Student: The target is limonene-1,2-epoxide hydrolase, with this sequence: MVKPVEIVENFFEVLSSRNLEQILLFFDERSVWQNVPHPPAIGVKGISEMFHTIVHRSSRIQWDIKTASYGVDRAWLERIDRFWIDGVEYAVECNGVFDFDIDNSIIISVRDYVDLGEWRERLTEANL

The starting nanobody is: EVQLVESGGGLVQAGGSLRLSCVASGIPGGLLFPAWYRQPPGNERDWVATIIGKSTDYADSVKGRFTVSRDNAKNTLYLQMNSLEPEDTATYYCWDFIEFIWGQGTLVTVSS

Computed backbone of the complex, before any changes:
């Protein structure tokens, strides 16, 4: 039986491959990805639009887990989500809650929390 | 409240030009990772162009005809569309990856 930790590790590995088609296999039409407090990305189409920029524009993606806690069908992940565009590293520190359909290895819900003000400042500085 | 408002759409004959604008409000630091998308009638929304810093990128179908640019002082994203074809008929949307927000869209109709 697949465990949440295995789904998480596989998903982050596939993210690093920058293959959008493979990334989207972790989601289905039930799936919701919310960068709180923004409106959620809904379903495969919405999540595809969410990932398009970083997958298409990045030369490298590396989401680093700092700490994690796993339940039966849930994960709490403190991360640094890094991506590189035109030689510039963009990084965001976040904490997220992932819910799974374990039997199908599907991520059905993500809620990411970030200090939005700090993130905007870092990204502004990186783009000067 | 964060808002993106597109304008500049309209009816134009094939071969013509239009310039779209997307004005952002309520975003500290302005637009950072904006993009243009379009939704042709009866079809899904497709990516058109992205600008990050000064670096631009385009869908193959619009390369050489469309130019994305920005004016940071006005928090405005532009799409200059030249040599328009009937296949460019769509509602054009402004989007920002960082703020995770869409505009309401502006309709472009290219007649033959």
């Amino acid at each position: 039986m697949v465990k949440p930790v295995e789904i998480v590790e596989n998903f982050f590995e596939v993210l690093s491959s920058r293959n959008l088609e493979q990334i989207l296999l972790f989601f289905d039409e039930r799936s919701v990805w919310q960068n709180v407090p923004h409106p959620p990305a809904i379903g495969v189409k919405g999540i595809s639009e969410m990932f398009h920029t970083i997958v298409h524009r990045s030369s490298r993606i590396q989401w680093d887990i700092k700490t994690a806690s796993y339940g039966v069908d849930r994960a709490w992940l403190e991360r640094i989500d890094r991506f590189w565009i035109d030689g510039v590293e963009y990084a965001v520190e976040c904490n997220g809650v992932f819910d799974f359909d374990i039997d199908n290895s599907i991520i059905i819900s993500v809620r990411d929390y970030v200090d939005l003000g700090e993130w905007r400042e870092r990204l502004t500085e990186a783009n000067l | 409240e964060v808002q993106l408002v597109e304008s500049g759409g309209g009816l134009v004959q094939a071969g013509g030009s239009l310039r779209l604008s997307c004005v952002a409000s309520g975003i500290p630091g302005g637009l950072l990772f904006p993009a243009w998308y379009r939704q042709p009638p009866g079809n899904e929304r497709d990516w058109v162009a992205t600008i990050i810093g000064k670096s631009t990128d385009y869908a193959d179908s619009v390369k050489g005809r469309f130019t994305v640019s920005r004016d940071n002082a006005k928090n405005t994203l532009y799409l200059q569309m030249n040599s328009l074809e009937p296949e460019d008929t769509a509602t054009y949307y402004c989007w920002d990856f960082i703020e995770f927000i869409w505009g309401q869209g502006t309709l472009v109709t290219v007649s033959s």

Tutor: All structures and binding effects here are predicted by computation, not measured in a laboratory.

Student: Numbering each chain sequentially, take the binder's Ile98Thr, in CDR3. What is the predicted change in binding?

Tutor: None. Ile98 rests against the target's Trp119 and Leu123. Threonine keeps both contacts and adds a backbone hydrogen bond to Trp119, which the binder's Phe97 now touches too. These additions bring no clear advantage, so the starting design remains the current lead.

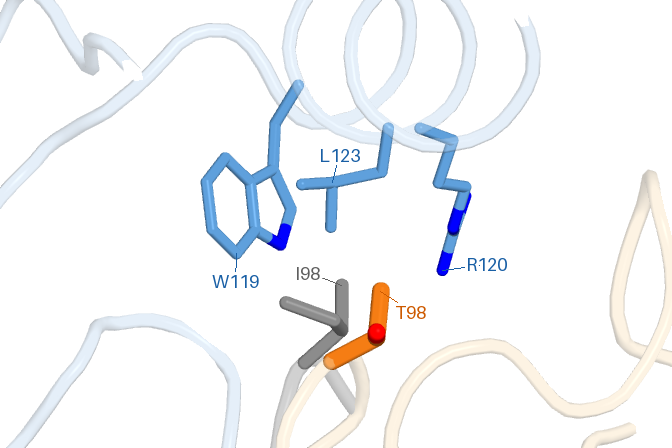
Ile98Thr beside target Trp119, Arg120 and Leu123, with the old side chain gray, the new one orange and the target's residues blue. Only one of the repeated predictions is pictured each time, with dashes for its possible hydrogen bonds; the text goes by what most predictions agree on, which may be fewer bonds.

Student: Does predicted binding survive Leu32Phe in CDR1 together with Asp57Asn in CDR2?

Tutor: No, it weakens sharply. Phenylalanine keeps leucine's contacts with target Leu123 and Thr124 and also reaches Arg120. Asn57 still lies against target Arg57, but loses the hydrogen bond that aspartate makes to His56. Ring bulk or the lost bond and charge could be responsible; this candidate cannot separate them.

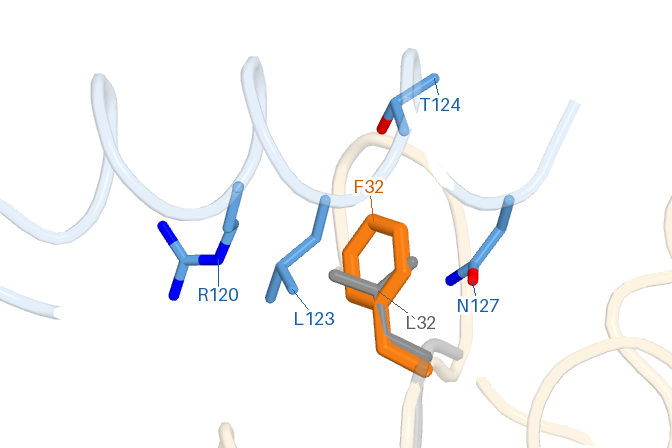
Leu32Phe with target Arg120, Leu123, Thr124 and Asn127.

Student: With Pro28Gln and Leu32Glu, both in CDR1, is the candidate a stronger or weaker binder in the predictions?

Tutor: Weaker. Pro28 sits against target Arg120, whereas glutamine finds no lasting contact. Glu32 keeps target Leu123 but lets go of Thr124. Losing proline's rigidity could hurt, as could placing a charge beside a hydrophobic side chain.

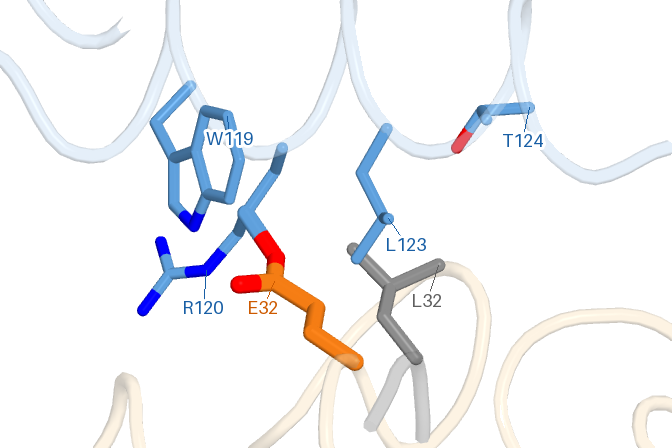
Leu32Glu with target Trp119, Arg120, Leu123 and Thr124.

Student: Is Phe100Trp, in CDR3, expected to strengthen binding?

Tutor: No, it is predicted to weaken it. Both rings touch the target's His38 and Met50. The larger one gains no partner, so it may simply be harder to accommodate.

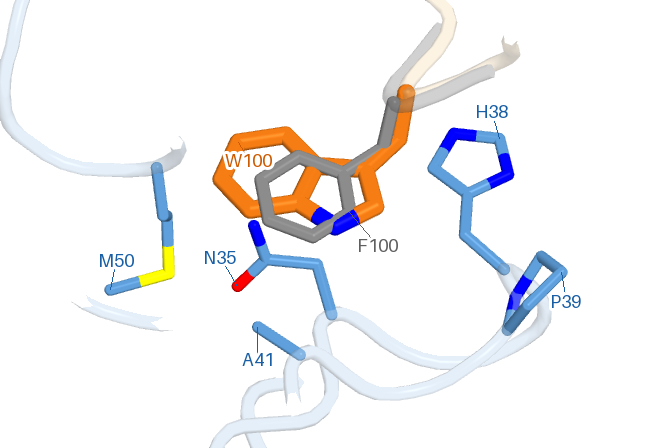
Phe100Trp with target Asn35, His38, Pro39 and Met50.

Student: For Phe100Gln, which way does predicted binding move?

Tutor: Upward, and this becomes the current lead. Glutamine keeps target His38 and gives up Met50, so added contact is not the explanation. Taken with the tryptophan result, it suggests that the spot beside His38 prefers a slimmer, polar side chain to an aromatic ring.

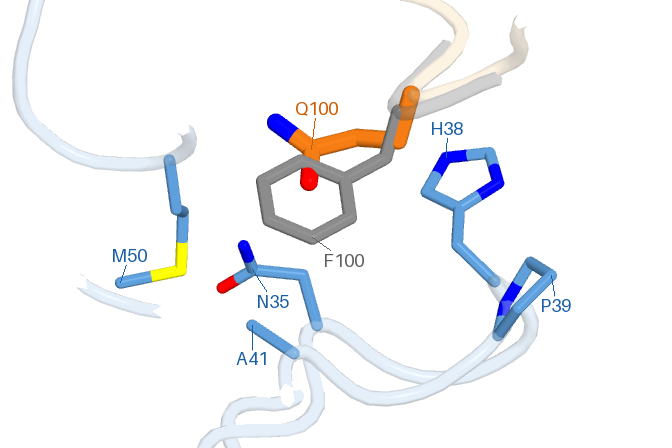
Phe100Gln with target Asn35, His38, Pro39 and Met50.

Student: How would you sum up the predicted effect of Trp95Asp, at the base of CDR3?

Tutor: A steep decline. In the current lead, Trp95 only grazes target Glu49, Met50 and Thr53, and aspartate holds no contact. So small a loss hardly explains the result. Tryptophan may support the binder's own loop, or a negative charge may be unwelcome near Glu49.

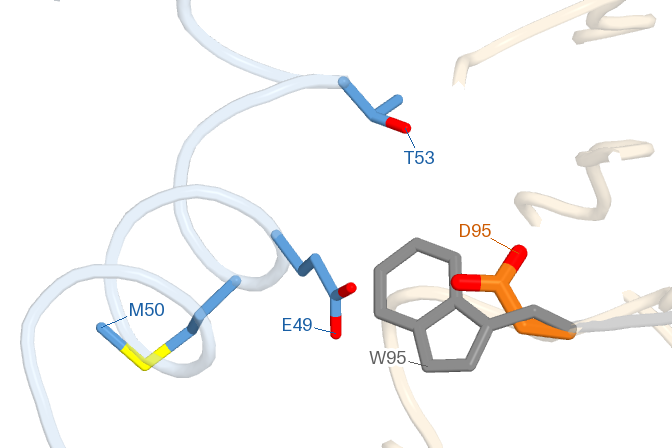
Trp95Asp with target Glu49, Met50 and Thr53.

Student: Does modelled binding hold up under Phe33Ala in CDR1 plus Ile52Leu in CDR2?

Tutor: Yes, and it improves, so both swaps join the current lead. Phe33 touches target Phe83, Ile85, Tyr90, Leu123 and Leu128, while alanine merely brushes Thr53 and Leu123. Leu52 keeps isoleucine's contacts with target Arg57 and Ile85, adding Leu123 and a backbone hydrogen bond to Arg57. The binder's Leu32 also gains target Arg120, Thr124 and a backbone bond to Asn127. The loops may settle more closely without the ring, but neither swap can take the credit alone.

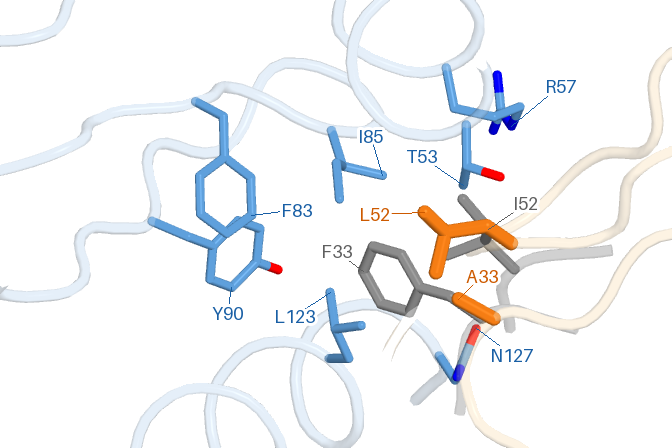
Phe33Ala and Ile52Leu with target Thr53, Arg57, Phe83, Ile85, Tyr90, Leu123 and Asn127.

Student: Is Pro28Thr predicted to bind more strongly or more weakly than the current lead?

Tutor: Much more weakly. Proline lies against target Arg120 and hydrogen-bonds to it through the backbone, while threonine hardly reaches it. In CDR2, the binder's Lys54 also loses its hold on target Asp86. Proline's ring probably fixes a loop shape on which other contacts depend.

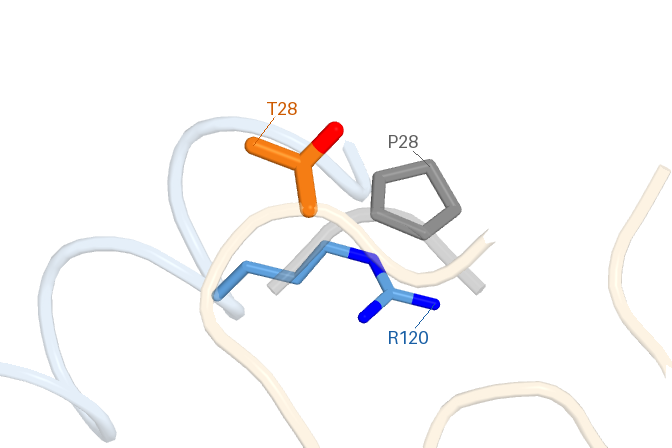
Pro28Thr with target Arg120.

Student: Is Glu99Gln, in CDR3, likely to strengthen binding?

Tutor: No, the prediction is far worse. Glu99 forms a salt bridge with target Arg120. With glutamine, the binder has no reliable placement, so I cannot describe new contacts. The two side chains are nearly the same shape, which points to the negative charge as the important feature.

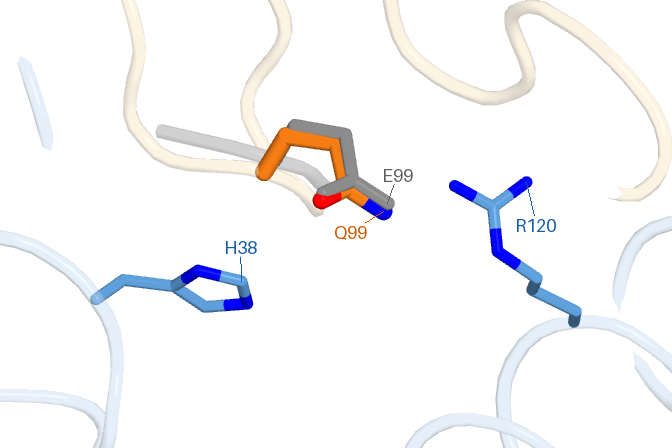
Glu99Gln with target His38 and Arg120.

Student: In which direction does Leu32Val shift computed binding?

Tutor: Steeply downward. Leucine spans target Arg120, Leu123 and Thr124. Valine keeps only Leu123, along with the backbone bond to Asn127. The binder's Pro28, Leu52 and Lys54 lose interactions too. Valine is hydrophobic, but apparently too short to cover this stretch of helix.

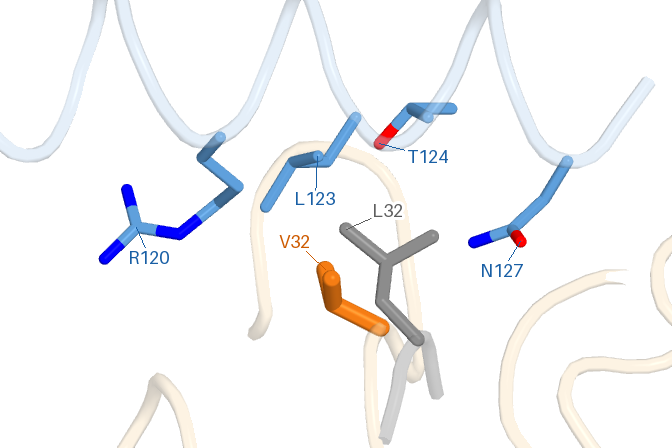
Leu32Val with target Arg120, Leu123, Thr124 and Asn127.

Student: Briefly, what is the predicted consequence of Gly53Asp, in CDR2?

Tutor: A large decline. Glycine's backbone hydrogen-bonds to target Asn127, whereas aspartate only skims Asn127 and Tyr90. The binder's Leu32 loses target Thr124 and Asn127, and its Thr50 loses Arg57. A new bond from Gln100 to target Asn35 does not compensate. Having no side chain probably lets glycine approach closely.

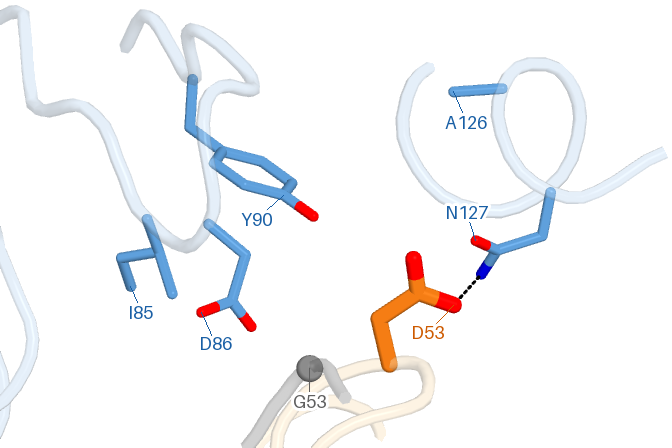
Gly53Asp with target Ile85, Asp86, Tyr90, Ala126 and Asn127.

Student: Does predicted binding come through Phe97Asp, in CDR3, intact?

Tutor: No, it weakens greatly. The ring nestles against target Thr53, Ile54 and Trp119, a largely nonpolar patch. Aspartate makes only glancing contact with Glu49, Met50, Thr53 and Ile54, and the binder's CDR2 trades some contacts for others. A short, charged side chain seems a poor substitute here, especially near the target's acidic Glu49.

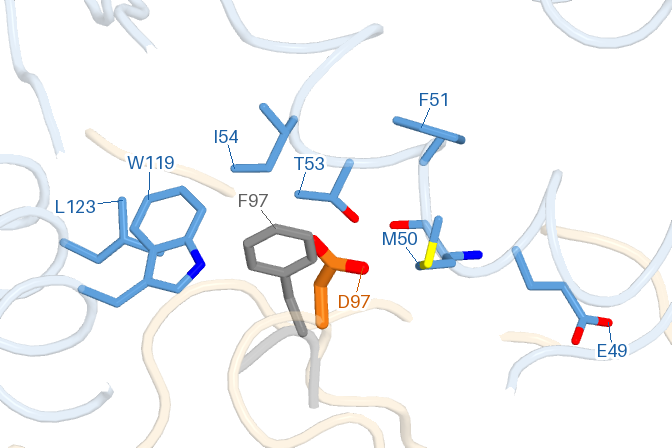
Phe97Asp with target Glu49, Met50, Thr53, Ile54 and Trp119.

Student: Does Glu99Thr give a stronger or weaker binder in the model?

Tutor: A far weaker one. Threonine touches target His38, but the salt bridge to Arg120 is gone. The binder's Gly30 gains a backbone bond to that arginine while Pro28 loses contact with it, amid other rearrangements. Both neutral replacements fare badly, which strengthens the case for the charge pair.

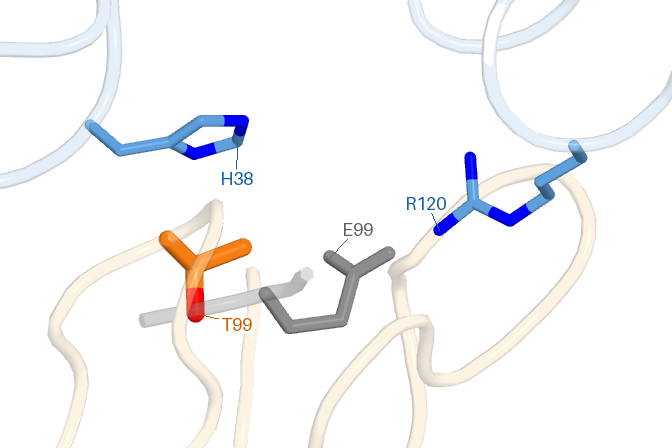
Glu99Thr with target His38 and Arg120.

Student: Is Leu32Phe, on its own this time, expected to improve binding?

Tutor: No, it is predicted to weaken it severely. The ring touches target Tyr90, Leu123 and Asn127, giving up leucine's contacts with Arg120 and Thr124 and its backbone bond to Asn127. The binder's Leu52 and Gly53 lose their backbone bonds to the target as well. With valine also doing poorly, this position seems to need leucine's particular size and shape.

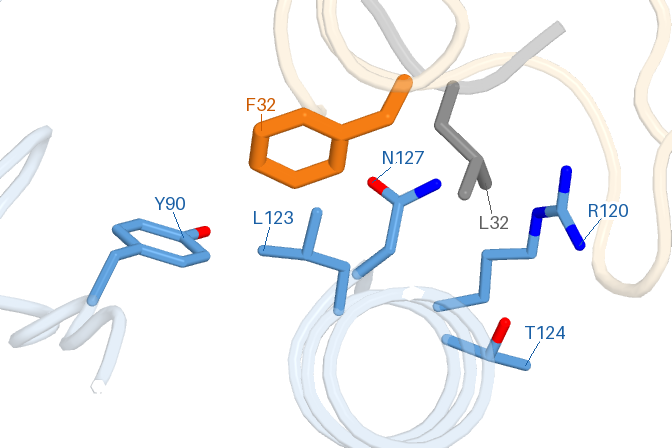
Leu32Phe with target Tyr90, Arg120, Leu123, Thr124 and Asn127.

Student: Which way does predicted binding go with Phe97Ala?

Tutor: Downward. Alanine loses the ring's grip on target Thr53, Ile54 and Trp119, just brushing Met50 and Thr53. The binder's Ala33 and Leu52 pick up Thr53, but that is not enough. The drop is milder than with aspartate, suggesting that removing the ring costs something and adding a charge costs more.

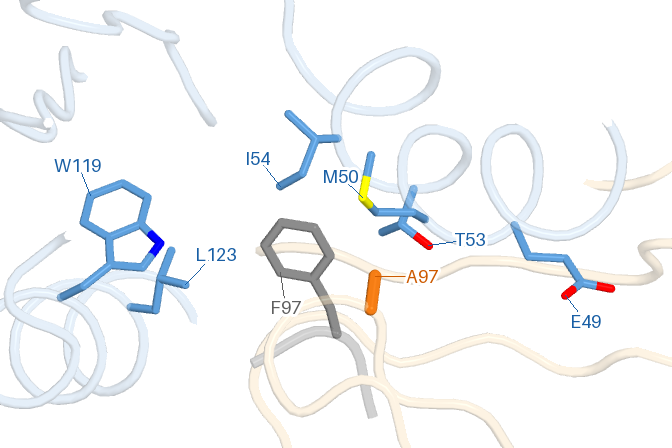
Phe97Ala with target Met50, Thr53, Ile54 and Trp119.

Student: What is the predicted effect of Ile98Thr on the current lead?

Tutor: Improvement. Isoleucine here touches target Trp119 and Leu123 and makes a backbone bond to His38. Threonine keeps Leu123 and makes its backbone bond to Trp119 instead, while the binder's Glu99 gains a hydrogen bond to His38. Leu32 loses target Thr124, yet this candidate becomes the current lead. The same swap is neutral in the starting design, so its value appears to depend on the surrounding residues.

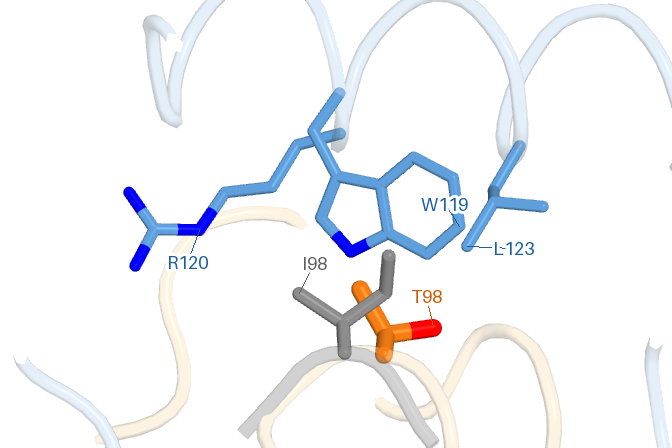
Ile98Thr with target Trp119, Arg120 and Leu123.

Student: Does computed binding withstand Leu52Ile, which restores the starting residue?

Tutor: No, it falls a long way. Leucine touches target Arg57 and Ile85, while isoleucine keeps only Arg57, and a few gains elsewhere do not make up for it. Isoleucine does reach Ile85 in the starting design, so leucine's branching seems to matter in this altered setting, with Ala33 nearby.

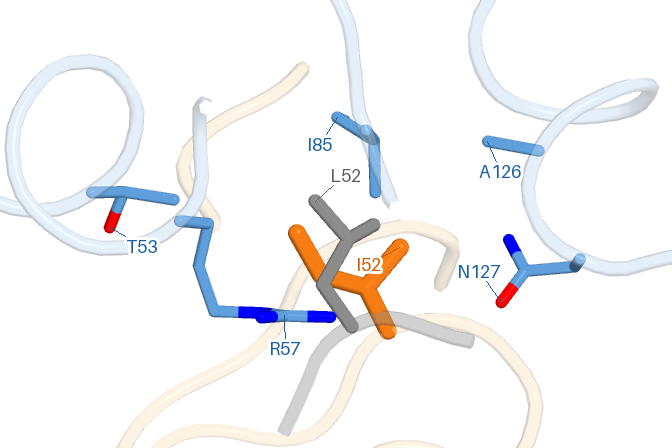
Leu52Ile with target Thr53, Arg57, Ile85 and Asn127.

Student: Is the Pro28His candidate predicted to be stronger or weaker than the current lead?

Tutor: Far weaker. Histidine still touches target Arg120, but the binder's Leu32 no longer does. Glu99 now bonds to target His38 through its backbone rather than its side chain, and Phe97 and Gln100 gain contacts. These shifts do not readily explain so large a drop, though it fits the idea that proline shapes the loop.

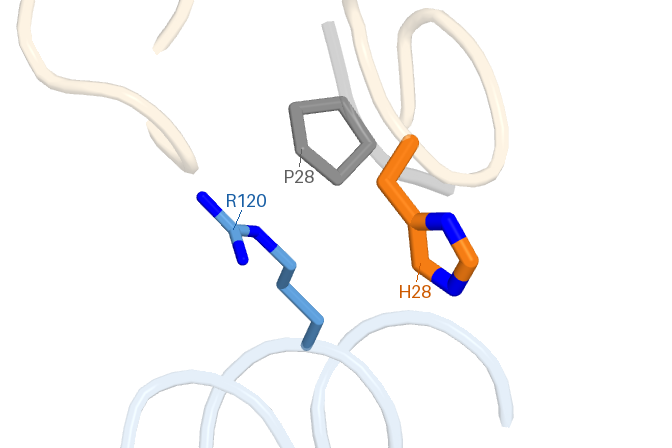
Pro28His with target Arg120.

Student: Which design comes out best overall?

Tutor: The one carrying Phe33Ala, Ile52Leu, Ile98Thr and Phe100Gln. It is predicted to bind far better than the starting design, with a confidently modelled interface.

Its sequence is: EVQLVESGGGLVQAGGSLRLSCVASGIPGGLLAPAWYRQPPGNERDWVATILGKSTDYADSVKGRFTVSRDNAKNTLYLQMNSLEPEDTATYYCWDFTEQIWGQGTLVTVSS

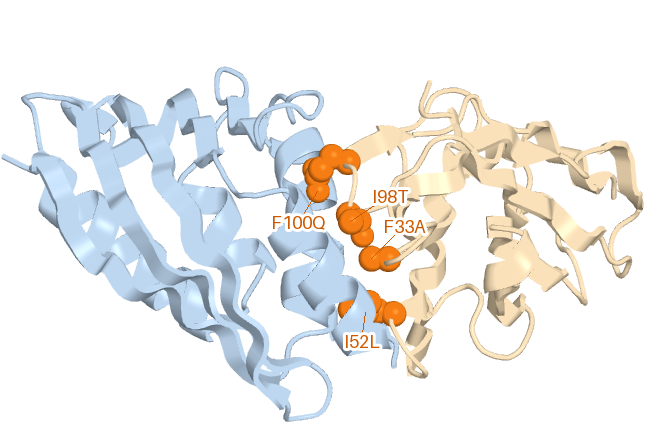
The whole final complex, with the target pale blue, the binder pale orange and the side chains that differ from the start as orange spheres.

Student: So what does this target want from a binder?

Tutor: The predictions favor a close fit along the target helix bearing Trp119, Arg120 and Leu123. On the binder, that means a negatively charged Glu99 paired with Arg120, a rigid Pro28 against the same arginine, and a medium-sized, hydrophobic Leu32 across Arg120 and Leu123. The backbones of Leu32 and Gly53 bond to target Asn127, and that of Thr98 to Trp119.

They also favor the aromatic Phe97 against target Thr53, Ile54 and Trp119, Leu52 against Arg57 and Ile85 in combination with a small Ala33, and a polar Gln100 beside His38. Trp95 is worth keeping despite its light contact. The binder's framework adds a salt bridge from Arg45 to target Glu49 and rests Trp47 on His52 and His56, though no swap tests those.

The predictions argue against neutralizing Glu99, replacing Pro28, resizing Leu32, returning to isoleucine at 52, putting a large ring at 100, or placing aspartate at 53, 95 or 97.